Engineer: The target is the Clostridium antiterminator LoaP, possibly just one domain of it: MEMDKWYVLHVNTGCEDDVEKVLKRDIPEIEVRVFKREMMERKKNADFSKWQRVLRLLYPGYVFIYGELNTDVYYGIKNTPNVIRILGKNDVGGVPYPVPDYEMERILQFAGNNDTIEISKAVMKNNKIKIISGALCGMERFITKVDKRKGRVKVKFYLYDKPKEIEFCVDLKEP

The starting nanobody, numbered sequentially along its chain, is: QVQLVESGGGLVQPGRSLRLSCAASGYTYKIGTMAWYRQAPGKQRELVASIYSGGLIVYADSVKGRFTISRDNGKNTVYLQMNSLKPEDTAVYYCNVGAKGYWGQGTQVTVSS

A model of the two together, with the target as the first chain:
């Protein structure tokens, strides 16, 4: 309560950016993040020349906040349109509870202060992925799966002790 | 209006040290997050270290054990102590504060014989 902590807001799906904008305007004493990752996706109408870079939410329905959750901030957040609740322990509607530092450390290592995890450049060497540049550089030990055919990797994160593997694109280059 | 001023860059030999500073002014509210980024020519900008007002510190793997980030909340100033510098640490170093994306102009660090 006396120290700044990370919390997660559950918000109506599709409203994450709107909630971020409103909170930044109306409650400037807290820092607000909506984490995203860059992906390469093909258009549905199946022209192979139509690959696009798109942004996908890292955690759909979740907005991250950093600061002191005092009474004024708490009610300011609760009164913000599209905020469903502030997450607590076990995510069953308990009292707001901060995200453990070690869970946030992992997320922040990949996203830093930039909020968007860009597509990294990588190569395959001896059946192991090596990241040449980008957000995953130096973080190979956190990659749990590699799909070299699709140019995709999975990274395991924890949020309130619940694991989630999140898929990222990599741009695989020739050695 | 928020302004960030970096200082402490320069040309040094490998194995030597530099200390970067970044002072933030024009702030209305407590700054929660302060960070250092770097960008070498032809490369993407990368996080070096971040420090949170609650005490959490995050380092890039490439600098752990060599670099130390710290902050003086009374002066809204973040520091980066860079020890055992290597040629691959050569880059423009940028200060960054808050989720609002305020950035400094950058300070050049060059490590060469």
């Amino acid at each position: 309560m006396e120290m700044d902590k990370w919390y997660v807001l559950h918000v109506n799906t599709g409203c994450e950016d709107d909630v971020e904008k409103v909170l930044k305007r109306d409650i400037p004493e807290i820092e607000v993040r909506v984490f995203k990752r860059e992906m390469m996706e093909r258009k549905k109408n199946a022209d192979f020349s139509k690959w696009q870079r798109v942004l996908r939410l890292l955690y759909p329905g979740y907005v991250f906040i950093y600061g002191e959750l005092n009474t004024d901030v708490y009610y300011g957040i609760k009164n913000t349109p599209n905020v469903i609740r502030i997450l607590g322990k076990n995510d069953v509607g308990g009292v707001p509870y901060p995200v453990p530092d070690y869970e946030m450390e992992r997320i922040l290592q990949f996203a830093g202060n930039n909020d968007t995890i860009e597509i990294s450049k990588a190569v395959m060497k001896n059946n192991k992925i090596k990241i040449i540049s980008g957000a995953l550089c130096g973080m190979e030990r956190f990659i749990t799966k590699v799909d070299k055919r699709k140019g995709r990797v999975k990274v395991k994160f924890y949020l309130y002790d619940k694991p989630k593997e999140i898929e990222f694109c990599v741009d695989l280059k020739e050695p | 209006q928020v302004q960030l001023v970096e200082s402490g860059g320069g040309l040094v030999q490998p194995g030597r040290s530099l200390r970067l500073s970044c002072a933030a002014s024009g702030y209305t509210y407590k700054i929660g997050t302060m960070a250092w980024y770097r960008q070498a020519p032809g490369k993407q900008r990368e996080l070096v270290a971040s420090i949170y007002s609650g005490g959490l510190i995050v380092y890039a793997d490439s600098v752990k054990g060599r670099f130390t980030i710290s902050r003086d909340n009374g002066k809204n100033t973040v520091y980066l102590q860079m020890n055992s510098l290597k040629p691959e640490d050569t880059a423009v170093y940028y200060c960054n504060v808050g989720a609002k994306g305020y950035w400094g102009q950058g300070t050049q660090v060059t490590v060469s014989s």

Analyst: All structures and outcomes here are computed, not measured.

Engineer: The first design changes G to R at position 32 in CDR1 and Y to F at position 52 in CDR2. G32's backbone hydrogen-bonds to target E31, and Y52 rests against target W6, Y66 and L108. Can this variant out-bind the start?

Analyst: Yes, it is predicted to, and it becomes the working design. R32 forms a salt bridge with target D4, hydrogen-bonds to E29's backbone and lies against E31, Y66 and G67. F52 keeps the hydrophobic contacts. Arginine plausibly suits this acidic patch, though neither mutation is tested alone.

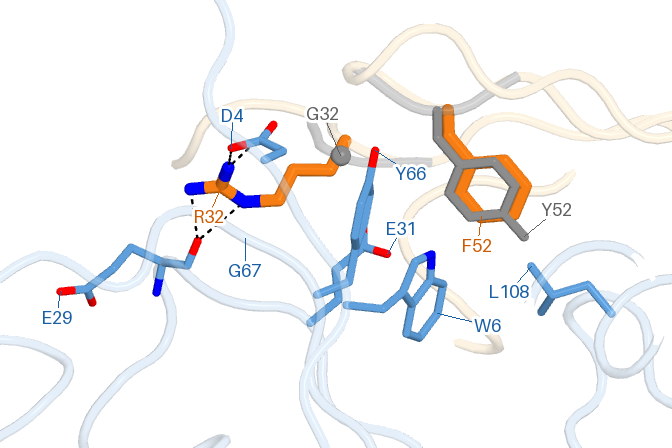
G to R at position 32 and Y to F at position 52 near target D4, W6, E31 and Y66, with old side chains gray, new ones orange and target residues blue. Throughout, dashed lines are the polar contacts of just the one model drawn; the text goes by what most predictions agree on, which may be fewer bonds.

Engineer: Next come L to G at position 56, V to I at position 58 and N to G at position 96. In CDR2, L56 touches target E105 and V58 touches L108 and Q109; N96 in CDR3 has no stable partner. Does binding improve or worsen?

Analyst: Predicted binding worsens sharply, and no reliable pose emerges. Removing leucine's contact with the target helix and adding flexible glycines may both contribute.

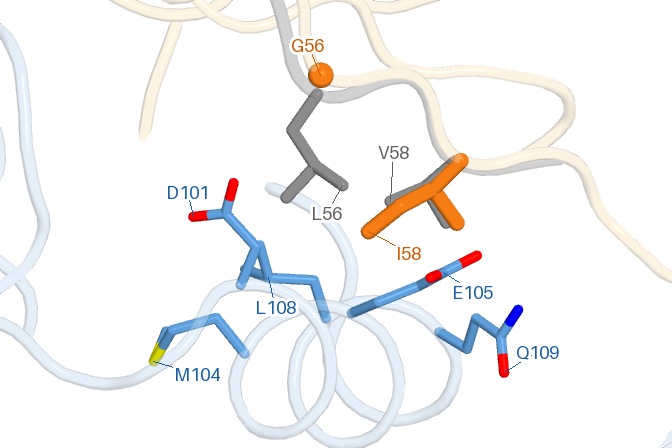
L to G at position 56 and V to I at position 58, overlaid on the earlier pose near target E105, L108 and Q109.

Engineer: Take Y to H at position 29, K to D at position 30 and K to R at position 100. In CDR1, Y29 touches target P28 and E29, and K30 pairs with D4; K100 in CDR3 pairs with target D115. Say whether this raises binding.

Analyst: It doesn't; predicted binding drops steeply. H29 touches only P28, D30 loses the salt bridge, and R100 sits near the target's positive K24. These poorer charge matches probably outweigh new contacts elsewhere.

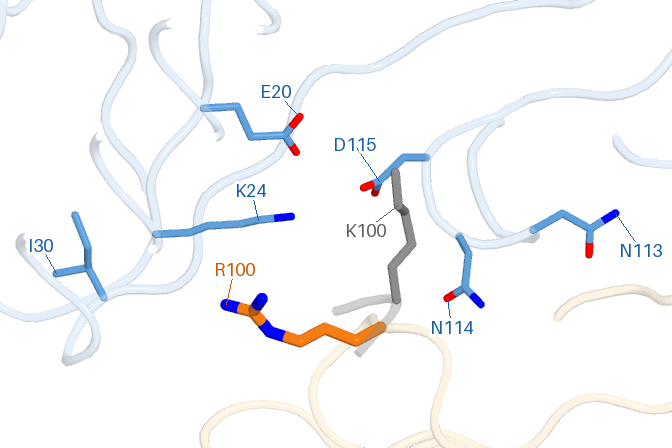
K to R at position 100, with target K24, N114 and D115.

Engineer: Consider Y to I at position 29, M to V at position 34 and L to K at position 56. Y29 contacts target P28 and E29, L56 contacts E105, and M34 contacts nothing consistently. Does recognition improve?

Analyst: No, predicted recognition is much worse, with no dependable pose. Losing the ring at 29 may matter, but the mutations can't be separated.

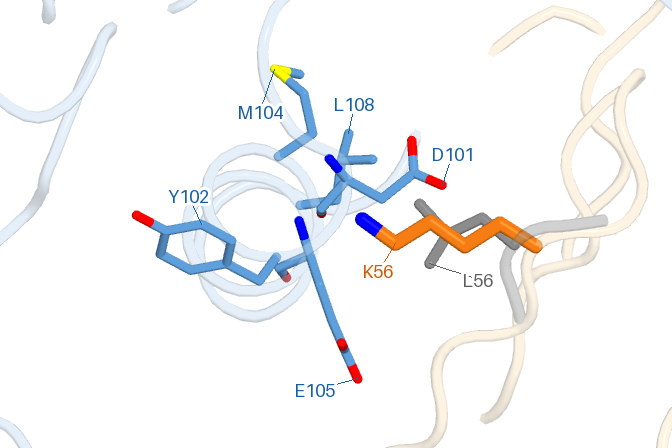
L to K at position 56, overlaid on the earlier pose near target D101 and E105.

Engineer: Now T to S at position 33 and F to Y at position 52. T33 in CDR1 hydrogen-bonds to target E31, and F52 lies against W6, Y66 and L108. Can this out-bind the working design?

Analyst: No, the prediction is roughly a tie, so T33 and F52 stay. Serine preserves the bonds to E31, while Y52 keeps the ring contacts and adds a hydrogen bond to target N113. Either ring seems acceptable, which suggests R32 drove the earlier gain.

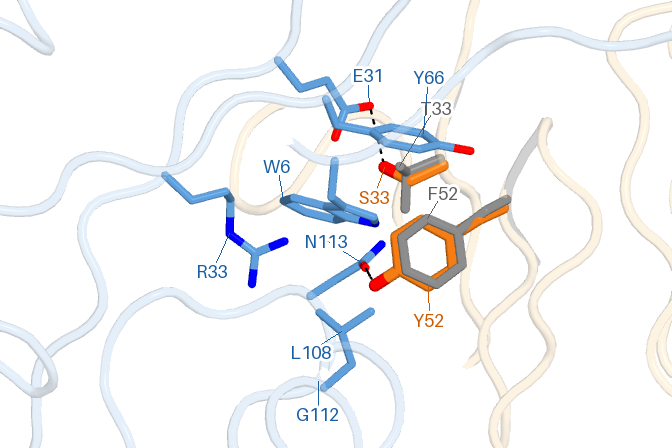
T to S at position 33 and F to Y at position 52, with target W6, E31, Y66 and N113.

Engineer: Then K to T at position 30, R to Y at position 32 and Y to G at position 59. K30 and R32 both pair with target D4, while Y59 in CDR2 grazes Q109. Is binding better or worse?

Analyst: Far worse in the prediction, which finds no trustworthy pose. Stripping away the positive charges facing D4 is a likely cause.

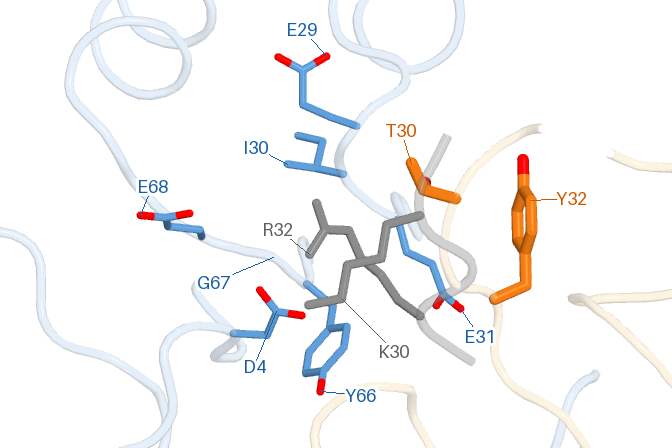
K to T at position 30 and R to Y at position 32, with target D4, E29 and Y66.

Engineer: Take G to R at position 54 and V to N at position 58. G54's backbone in CDR2 hydrogen-bonds to target Y66, and V58 touches L108 and Q109. Does this raise binding?

Analyst: It doesn't; expected binding falls greatly, and the pose is uncertain. Arginine may crowd the close backbone approach, and polar asparagine may suit L108 poorly.

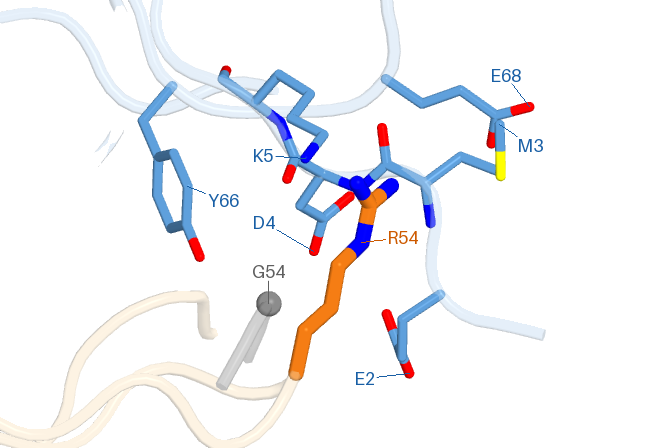
G to R at position 54, overlaid on the earlier pose near target D4, K5 and Y66.

Engineer: What about Y to F at position 29, F to V at position 52 and A to P at position 99? Y29 meets target P28 and E29, F52 meets W6, Y66 and L108, and A99 in CDR3 meets E31. Is recognition improved?

Analyst: No, it is predicted to worsen greatly, without a credible pose. Valine may underfill the hydrophobic patch, and proline could distort CDR3.

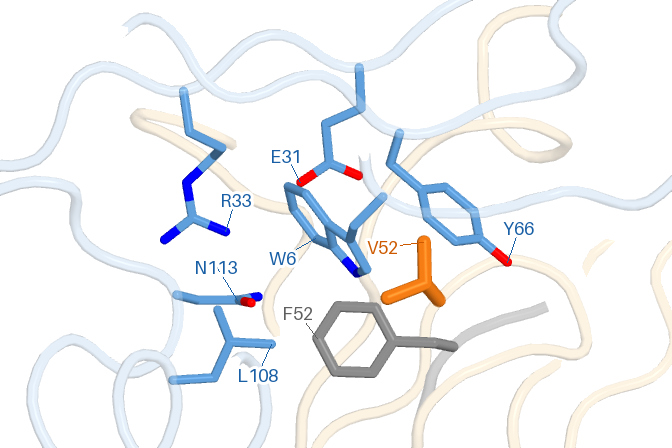
F to V at position 52, with target W6, Y66 and L108.

Engineer: In CDR3, take A to N at position 99 and G to R at position 101. A99 touches target E31, while G101 has no regular contact. Can this beat the working design?

Analyst: Yes, in the prediction it can, and both mutations carry forward. N99 lies against target R33 and hydrogen-bonds to it, and R101 bonds to the backbone of target K24. The longer polar side chains apparently reach partners that alanine and glycine couldn't.

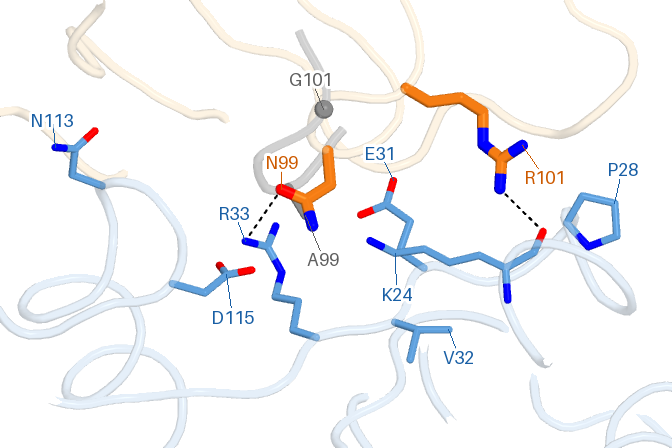
A to N at position 99 and G to R at position 101, with target K24, E31 and R33.

Engineer: In CDR1, take T to S at position 28 and T to R at position 33. T28 has no steady partner, and T33 hydrogen-bonds to target E31. Does binding improve or worsen?

Analyst: Predicted binding worsens greatly, with no reliable pose. The bonds to E31 may be disturbed, but this pairing doesn't establish which mutation is responsible.

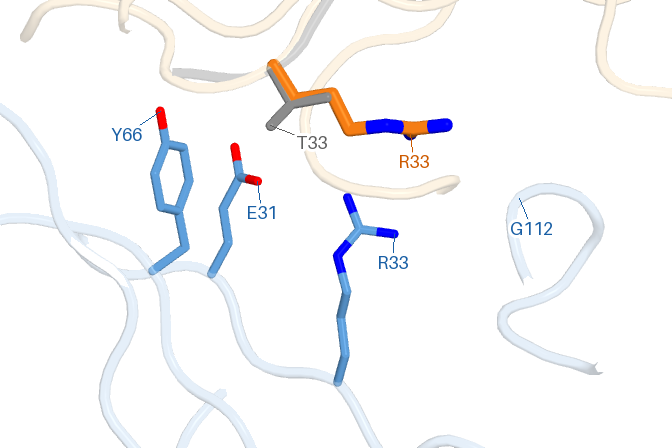
T to R at position 33, overlaid on the earlier pose near target E31 and R33.

Engineer: Next are Y to R at position 29, V to I at position 58 and K to T at position 100. Y29 touches target P28 and E29, V58 touches L108 and Q109, and K100 brushes N114 and D115. Say whether binding rises.

Analyst: It doesn't; modelled binding is much lower. R29 keeps only P28, I58 keeps only Q109, and T100 has no stable partner. Thinner packing is a plausible reason.

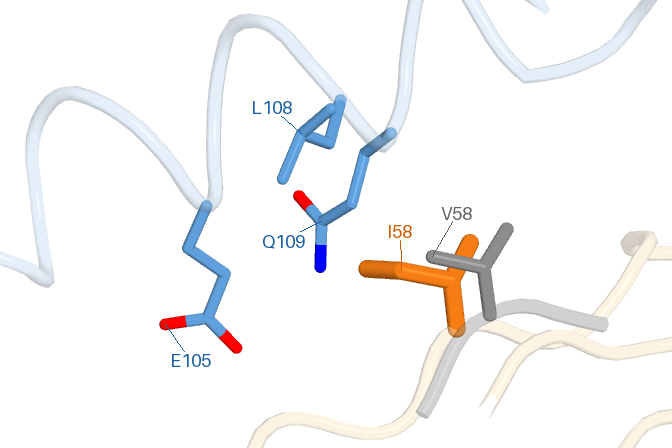
V to I at position 58, with target E105, L108 and Q109.

Engineer: Consider G to L at position 54 and Y to G at position 59. G54's backbone bonds to target Y66, and Y59 now makes no lasting contact. Does recognition improve?

Analyst: No, predicted recognition is far worse. L54 touches target W6, Y66, D101 and E105, but the backbone bond disappears, the pose shifts and R32 loses its packing against D4 and G67. Bulk at 54 may displace the binder, though G59 could also destabilize it.

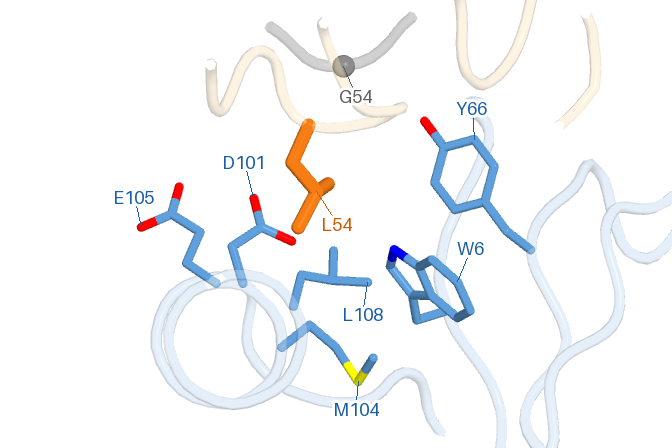
G to L at position 54, with target W6, Y66, D101 and E105.

Engineer: Now T to R at position 33, I to V at position 57 and K to N at position 100. T33 bonds to target E31, I57 in CDR2 grazes Q109, and K100 brushes N114 and D115. Can this out-bind the working design?

Analyst: Yes, it is predicted to, and it becomes the working design. Binder R33 lies against target E31, despite the like charge of target R33 nearby. V57 and N100 make only glancing contacts. N99 gains contact with target K24 and hydrogen bonds involving the I30 and E31 backbone region, which may explain the improvement. Arginine at 33 is thus tolerated here; the contacts don't explain the contrast with its earlier pairing.

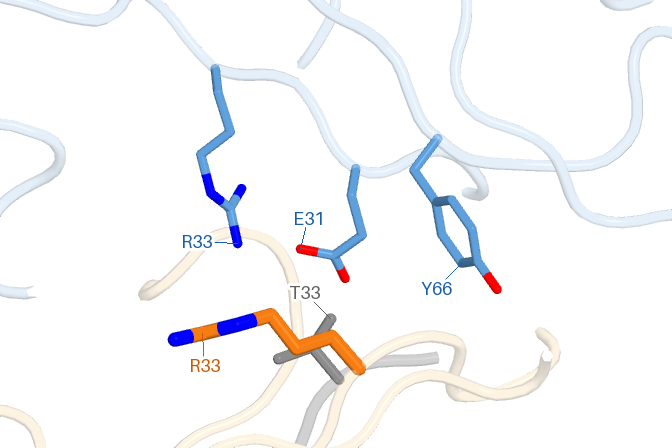
T to R at position 33, with target E31, R33 and Y66.

Engineer: Take V to S at position 58 and N to Q at position 99. V58 touches target L108 and Q109. N99 touches K24 and hydrogen-bonds along the target from I30 to R33. Is binding better or worse?

Analyst: Much worse, by prediction. S58 trades packing for a bond to L108's backbone. Q99 still touches K24 and E31 but hydrogen-bonds only to V32's backbone, so glutamine may be too long for that network.

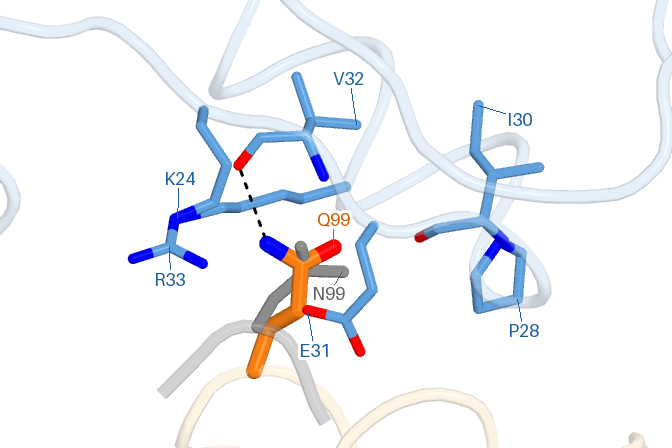
N to Q at position 99, with target K24, I30, E31, V32 and R33.

Engineer: Then K to H at position 30, R to Y at position 33 and N to L at position 99. K30 pairs with target D4, binder R33 touches E31, and N99 bonds along I30 to R33. Does this raise binding?

Analyst: It doesn't; predicted binding drops sharply. H30 and Y33 find no stable partners, and L99 merely rests against target E31 and R33. The lost salt bridge and hydrogen bonds probably both count.

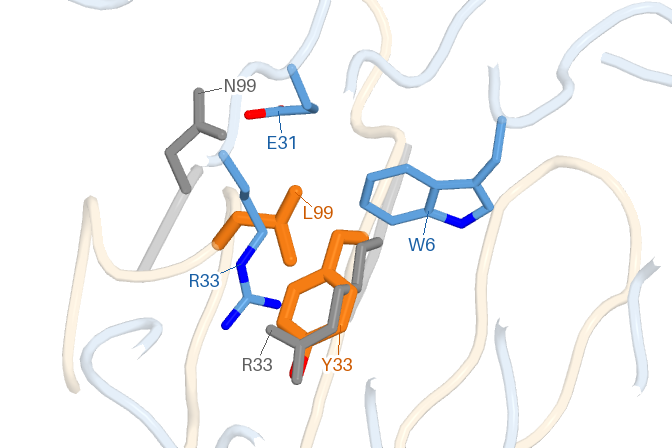
R to Y at position 33 and N to L at position 99 near target W6, E31 and R33, with the old binder overlaid on the new pose.

Engineer: Which design is best overall?

Analyst: The one carrying R32, R33, F52, V57, N99, N100 and R101. It has a confidently modelled interface and is predicted to bind far better than the start: QVQLVESGGGLVQPGRSLRLSCAASGYTYKIRRMAWYRQAPGKQRELVASIFSGGLVVYADSVKGRFTISRDNGKNTVYLQMNSLKPEDTAVYYCNVGNNRYWGQGTQVTVSS

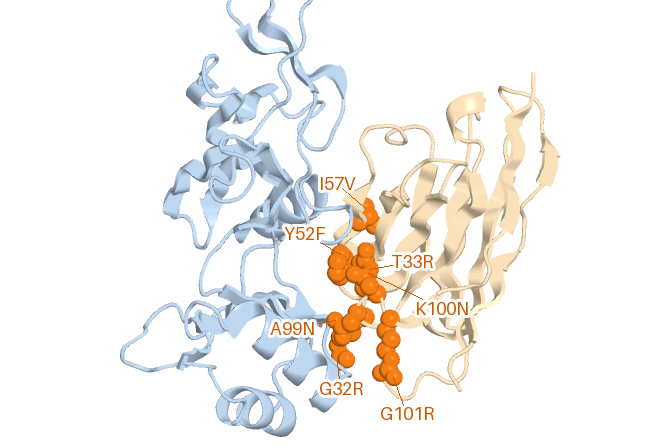
The whole final complex, with the target pale blue, the binder pale orange and side chains that differ from the start as orange spheres.

Engineer: What does this target want from a binder?

Analyst: The predictions favor positive K30 and R32 facing target D4, an aromatic ring at 52 against W6, Y66 and L108, and asparagine at 99 bonding along I30 to R33. They favor keeping Y29 against target P28 and E29, glycine at 54 beside Y66, and hydrophobic L56 and V58 on the helix bearing E105 and L108. Position 33 accepts a small hydroxyl or, in some contexts, arginine near E31.

They disfavor removing the charges near D4, shrinking 52, adding bulk at 54, making 58 polar or replacing N99 with a longer or nonpolar side chain. Because mutations always come in groups, each single-position preference remains an inference.